Student: How does a binder hold a site where greasy strand residues, isoleucine, leucine and alanine, lie among polar loops carrying asparagine and lysine? The target is the thiamine biosynthesis protein ThiS from Bacteroidota, and the binder is a nanobody.

Target: MLITVNSNKKEIEANSCLADVINNSVITGERGFAVAVNNKVIPKTNWEQYILNENDNILIIKASQGG

Starting nanobody: QVQLVESGGGLVQPGGSLRLSCAASGSFSDIHNDGWYRQAPGKQRELVAHIDIFEDIKYADSVKGRFTISRDNAKNTVYLQMNSLKPEDTAVYYCNEERPEVIPETGDYTKGDQSWGQGTQVTVSS

Here is the predicted structure of the unmutated complex.
Amino acid sequence: MLITVNSNKKEIEANSCLADVINNSVITGERGFAVAVNNKVIPKTNWEQYILNENDNILIIKASQGG
Amino acid sequence: QVQLVESGGGLVQPGGSLRLSCAASGSFSDIHNDGWYRQAPGKQRELVAHIDIFEDIKYADSVKGRFTISRDNAKNTVYLQMNSLKPEDTAVYYCNEERPEVIPETGDYTKGDQSWGQGTQVTVSS
């Protein structure tokens, strides 16, 4: 099935969870980031349970330093 | 346009508790930072509590350990739990929503629009 991550289209297995997509998309050890699916922020504690759908738009948002 | 309405203010005795609510309507997304501010008569408006989209929280020193900000995106509502209230907490409390503009390609963002509520009065006196 086809999804979008930060304007890049990706093909993933059906019934993939958000956690799998995020783990493939970010380097371990980066400072914090937030993830929105279709403009809804998904807390990190829910990423493993969040099942993606065809054409979901995933936005990875970087935390700024020294906020 | 995002509209914010505060509720839960009132008169309370010193040592008492109140829970303020800020209901948002007209919101398009969960991508927002939220804050509570207060203004006492003759004083400048000051930050009380702030929560960003990364769940990072700041408090004014004068309220740390007594006040708690929380957010329920499903209800489009932000809360301020105020415990151990003191007369110096007497003020009009305002909620604020800042909606950053995100650059999709990079995930960077800039400061966007803000909305303010009309305020709710909190009075702490014997």

Tutor: It has to cover the nonpolar patch while satisfying any polar groups it buries. All structures and binding effects here are computed, and none is measured. Numbering runs sequentially along each chain, not by an antibody scheme, and every edit is to the binder.

Student: The first trial is G107E+D108P in CDR3. Gly107 makes a backbone-to-backbone hydrogen bond with target Lys62, which Asp108 only grazes.

Tutor: Predicted affinity is much lower, so the start remains the working design. No reliable bound structure emerges. Losing glycine's flexibility while adding a rigid proline may distort the loop.

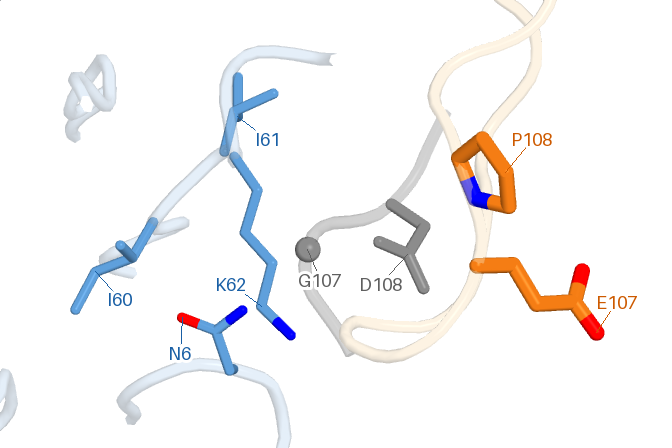
G107E+D108P overlaid on the earlier pose near target Asn6 and Lys62, with old side chains gray, new ones orange and target residues blue. The close-ups each come from a single predicted structure, whose polar contacts are dashed; the text counts only contacts that most of the models share.

Student: What about S29G+D30I in CDR1? Ser29 brushes target Asn39. Asp30 hydrogen-bonds to the backbone of target Asn39 and Val41, lies against Lys40 and Val41, and forms a salt bridge with Lys40.

Tutor: The pair is computed to be unfavorable, and the binder's placement is uncertain. Isoleucine has no side-chain hydrogen bond to offer, and glycine may loosen the loop.

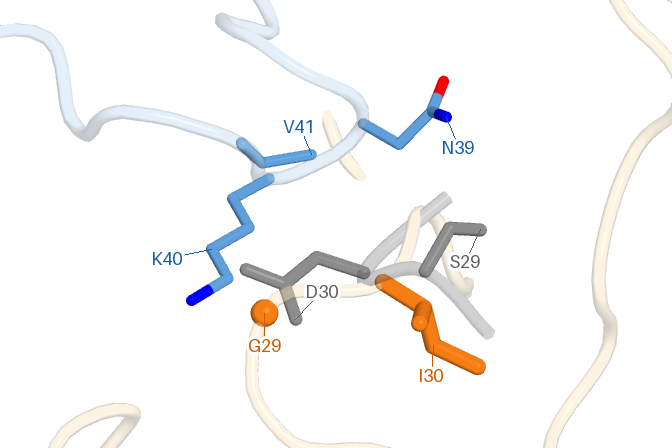
S29G+D30I beside target Asn39, Lys40 and Val41.

Student: And S29N+G107E, changing the serine near target Asn39 and the glycine bonded to target Lys62?

Tutor: Computed binding goes down, with no dependable model of the complex. Both G107E variants lose, which suggests that a side chain fits poorly there despite the nearby positive charge.

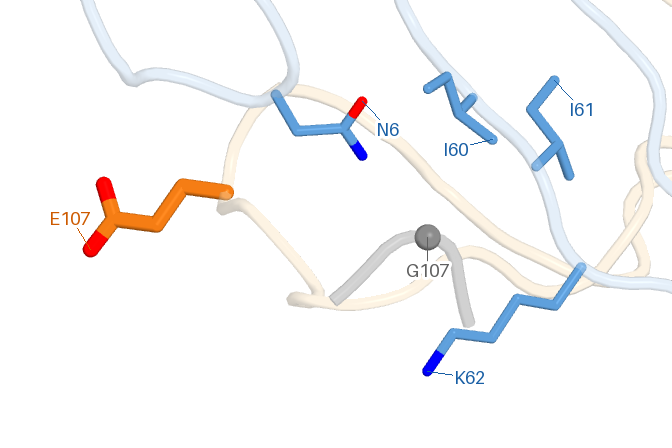
G107E overlaid on the earlier pose near target Ile61 and Lys62.

Student: Take I53R+P104R. Ile53 in CDR2 rests on target Ile61, and the backbone of Pro104 in CDR3 hydrogen-bonds to target Asn6.

Tutor: This is expected to reduce affinity greatly. The new contacts cannot be trusted, but burying arginine against a nonpolar strand is probably costly, and the loop may miss proline's stiffness.

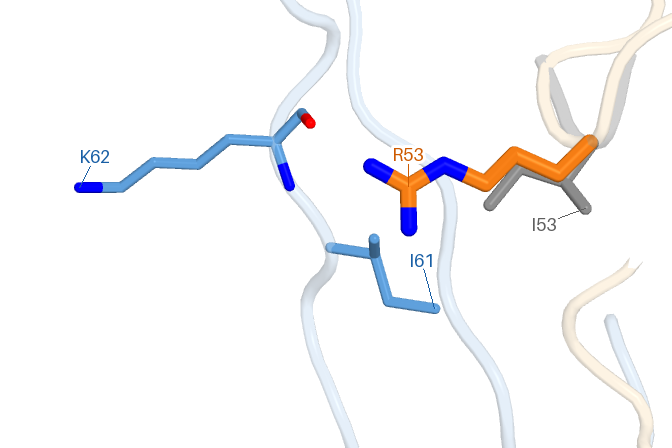
I53R overlaid on the earlier pose near target Ile61 and Lys62.

Student: How about S29V+I31Y? Ser29 skims target Asn39, while Ile31 sits against target Ala36 and Ile61.

Tutor: Predicted affinity is far lower, and the binder finds no convincing position. Tyrosine may be the wrong shape for the space isoleucine fills, though valine could contribute.

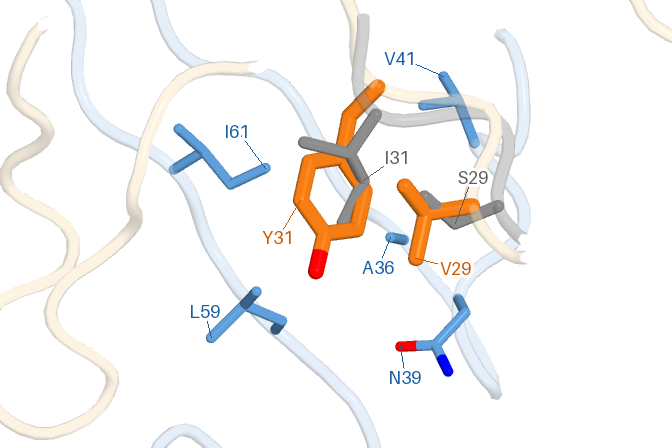
S29V+I31Y near target Ala36, Asn39 and Ile61.

Student: Then F28D+D30T. Phe28 hardly reaches target Asn39, and Asp30 has its salt bridge to target Lys40 and its bonds to the neighboring backbone.

Tutor: The pair is predicted to be helpful and becomes the working design. Asp28 gains a backbone hydrogen bond with target Lys40, and binder Ile31 now reaches target Asn39. Thr30 gives up the salt bridge but still bonds to the backbone of target Asn39 and Val41. A small polar side chain seems sufficient there, though the credit cannot be divided.

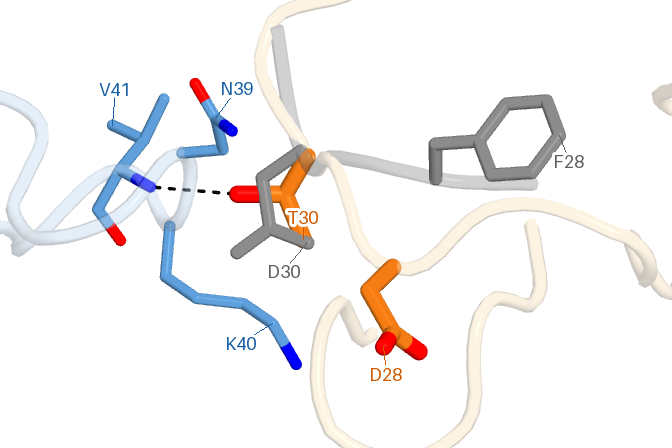
F28D+D30T beside target Asn39, Lys40 and Val41.

Student: What of Y109H+K111P in CDR3? Tyr109 lies against target Ile61 and Ser64 and hydrogen-bonds to that serine. Lys111 has no lasting contact.

Tutor: Computed binding goes down sharply, leaving the complex poorly defined. Histidine may be too short to replace tyrosine's ring and hydroxyl, or proline may bend the loop.

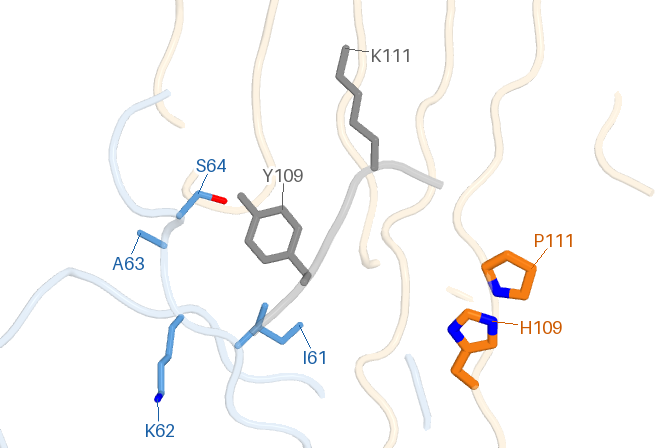
Y109H+K111P overlaid on the earlier pose near target Ile61 and Ser64.

Student: And I31T+P104N? Ile31 touches target Ala36, Asn39 and Ile61, and Pro104 bonds to target Asn6.

Tutor: Together they are computed to be strongly unfavorable, without a trustworthy structure. Threonine is branched like isoleucine but smaller and polar, so it may cover the greasy patch poorly. The proline's loss could matter too.

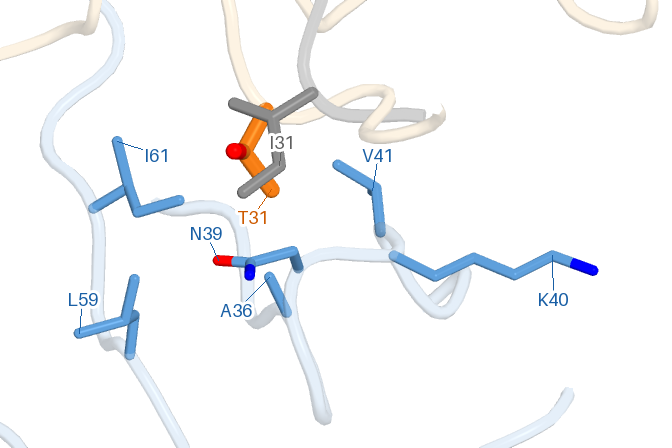
I31T near target Ala36, Asn39 and Ile61.

Student: Consider D28E+F54W. Asp28 has the backbone bond with target Lys40. Phe54 in CDR2 nestles among target Phe33, Ala34, Ile61, Lys62 and Ala63.

Tutor: Predicted affinity is higher, and both edits join the working design. Glu28 keeps the bond. Trp54 leaves target Ile61, covers Phe33, Ala34, Ala63 and Ser64, and hydrogen-bonds to the backbone of Gly32 and Lys62. Binder Ile31 and Ile53 gain target Val41, and binder Asp108 settles against target Lys62 as Thr106 loses its bond there. Tryptophan's broader ring and NH donor plausibly suit this partly polar spot, though the edit is not isolated.

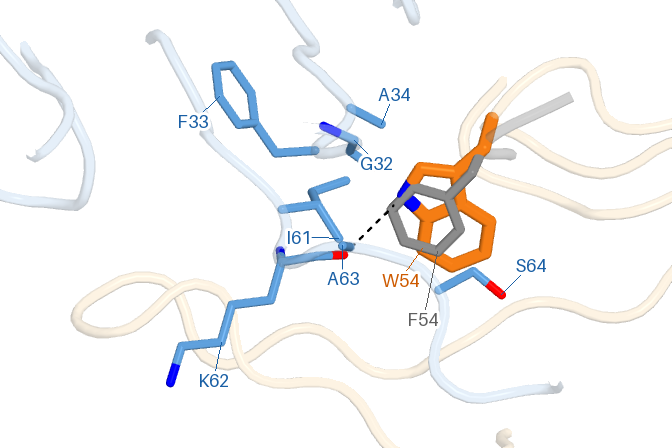
F54W among target Gly32, Phe33, Ala34, Lys62 and Ala63.

Student: What happens with E105S+Y109H? Glu105 leans on target Ser7. Tyr109 now lies against target Ile61 and Lys62 and bonds to the backbone of Ala63 and Gln65.

Tutor: A large drop: predicted affinity is lower, and the arrangement is unresolved. Y109H has now lost with different partners, which casts suspicion on histidine.

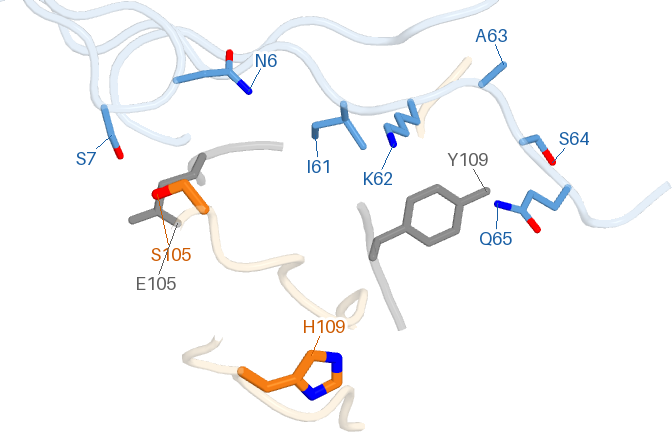
E105S+Y109H overlaid on the earlier pose near target Ser7, Ile61 and Gln65.

Student: And I53T+G107N? Ile53 contacts target Ala34, Val41 and Ile61, and Gly107 pairs with the backbone of target Lys62.

Tutor: They are predicted to be very harmful, and no credible complex forms. Threonine would put a hydroxyl among nonpolar groups, while asparagine may crowd the backbone pairing.

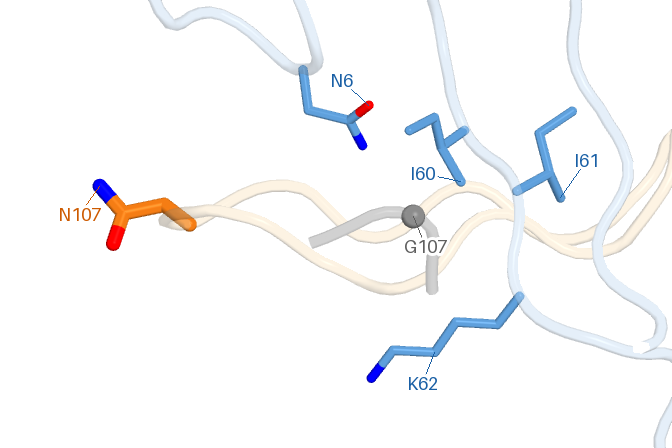
G107N overlaid on the earlier pose near target Ile61 and Lys62.

Student: P104S+Y109S replaces the proline bonded to target Asn6 and the tyrosine on target Ile61. How does it fare?

Tutor: Computed binding goes down steeply, with no clear placement. Serine keeps a hydroxyl but lacks tyrosine's reach and surface, and it cannot brace a loop as proline does. Either could be responsible.

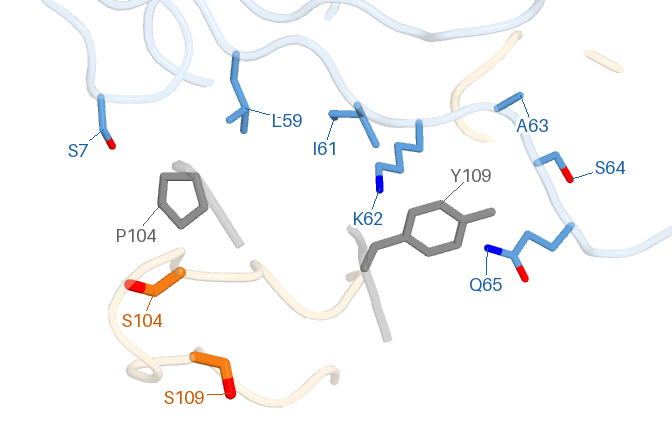
P104S+Y109S overlaid on the earlier pose near target Ser7, Ile61 and Ser64.

Student: What about T106S+Y109G? Thr106 just grazes target Asn6 and Lys62, while Tyr109 spans target Ile61 to Gln65.

Tutor: Expect this to reduce affinity greatly; the modelled contacts are unreliable. Trimming a peripheral threonine is mild, so removing the whole tyrosine side chain is the likelier cause.

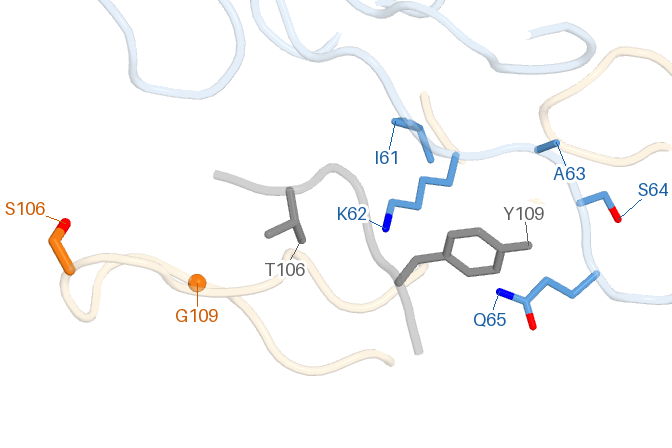
T106S+Y109G overlaid on the earlier pose near target Ile61, Lys62 and Gln65.

Student: And E105D+G107W, at the glutamate touching target Ser7 and the glycine paired with target Lys62?

Tutor: The combination is computed to be highly unfavorable, with no settled binding mode. Acidic, amide and aromatic replacements for Gly107 all appear in losing variants, suggesting a need for glycine's small size or flexibility.

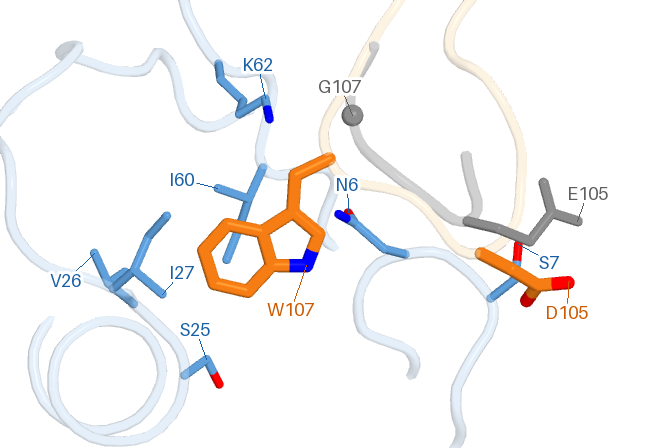
E105D+G107W near target Asn6, Ser7 and Lys62.

Student: Take P104N+D108W. Pro104 bonds to target Asn6, and Asp108 now lies against target Lys62 in a salt bridge.

Tutor: Predicted affinity is much lower, and the structure is too uncertain to read. Tryptophan cannot supply the salt bridge, and asparagine may let the loop drift.

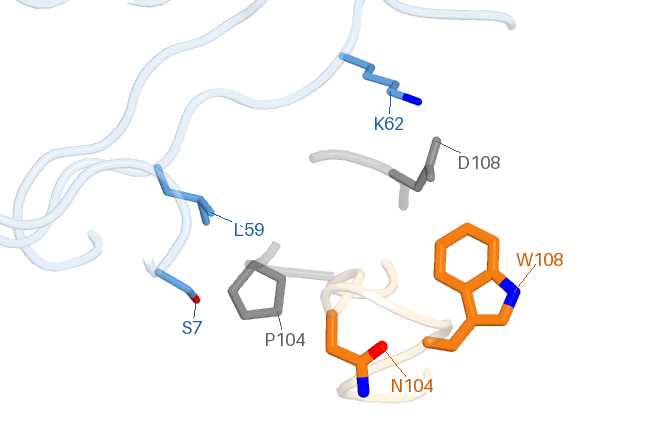
P104N+D108W overlaid on the earlier pose near target Ser7 and Lys62.

Student: How about P100I+E105S in CDR3? Pro100 makes no persistent target contact, and Glu105 rests on target Ser7.

Tutor: This is expected to enhance affinity, and it becomes the working design. Ile100 also stays clear of the target, and Ser105 only brushes target Asn6 and Ser7. Binder framework residue Asn73 gains a bond to the backbone of target Val41. Binder Ser29 loses one to target Asn39, and Tyr109 lets go of target Lys62 and Ala63. These contacts do not readily explain the gain. Still, Ser105 is tolerated here, which further implicates histidine in E105S+Y109H.

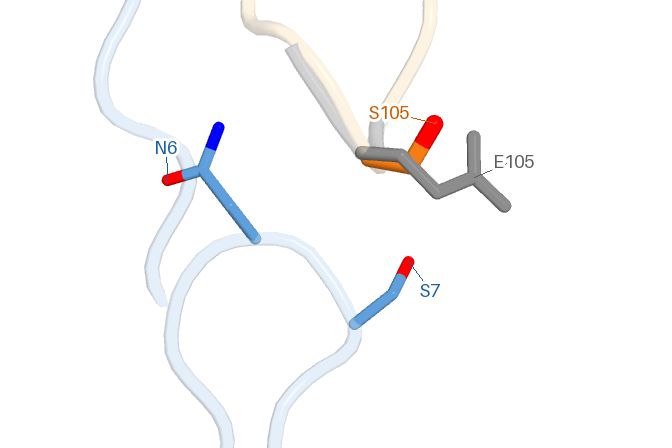
E105S beside target Asn6 and Ser7.

Student: And I31V+S105Y? Ile31 touches target Ala36, Asn39 and Val41, and Ser105 skims target Asn6 and Ser7.

Tutor: Computed binding goes down, so the working design stands. Tyr105 gains a backbone pairing with target Asn6 and contact with Ser7 and Asn8, and binder Trp54 gains contact with target Lys62. But Val31 retains only target Asn39, and binder Thr30 loses its hold on target Asn39, Lys40 and Val41. The weakened CDR1 grip probably outweighs the gains.

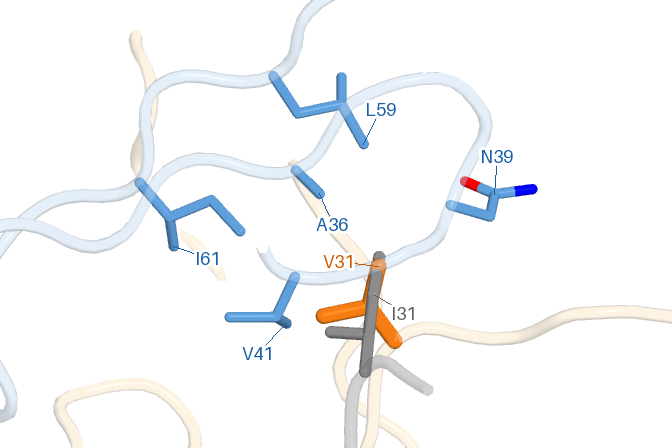
I31V near target Ala36, Asn39 and Val41.

Student: Which design is best overall?

Tutor: The one carrying F28E+D30T+F54W+P100I+E105S. Its predicted affinity is far higher than the start's, and its interface is modelled with confidence.

Final nanobody: QVQLVESGGGLVQPGGSLRLSCAASGSESTIHNDGWYRQAPGKQRELVAHIDIWEDIKYADSVKGRFTISRDNAKNTVYLQMNSLKPEDTAVYYCNEERIEVIPSTGDYTKGDQSWGQGTQVTVSS

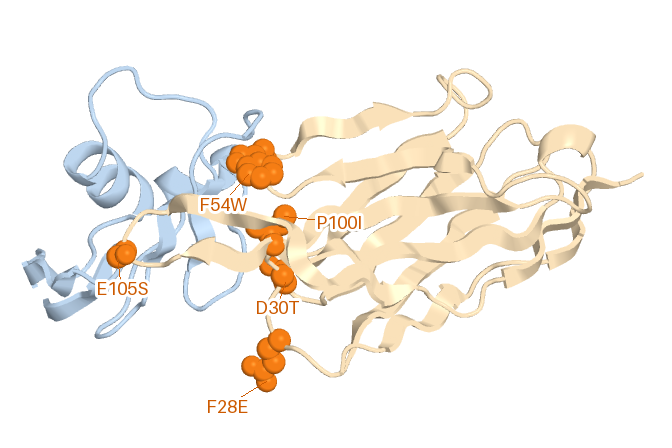
The final complex, target pale blue and binder pale orange, with side chains that differ from the start as orange spheres.

Student: So what does this target want from a binder?

Tutor: Edits come in pairs, so each preference is an inference. The predictions favor binder isoleucines at 31 and 53, with Val102, covering target Ala34, Ala36, Val41 and Ile61. Around that core they favor groups that hydrogen-bond to exposed target backbone: Thr30 and Asn73 toward target Val41, Trp54 toward target Lys62, and Tyr109 toward target Gln65. An acidic residue at 28 suits the region near target Lys40.

In CDR3 they favor keeping Pro104 at target Asn6, with Gly107 and Asp108 at target Lys62. They disfavor polar, shorter or bulkier replacements for the core isoleucines, any side chain tried at 107, loss of Pro104, and shrinking Tyr109.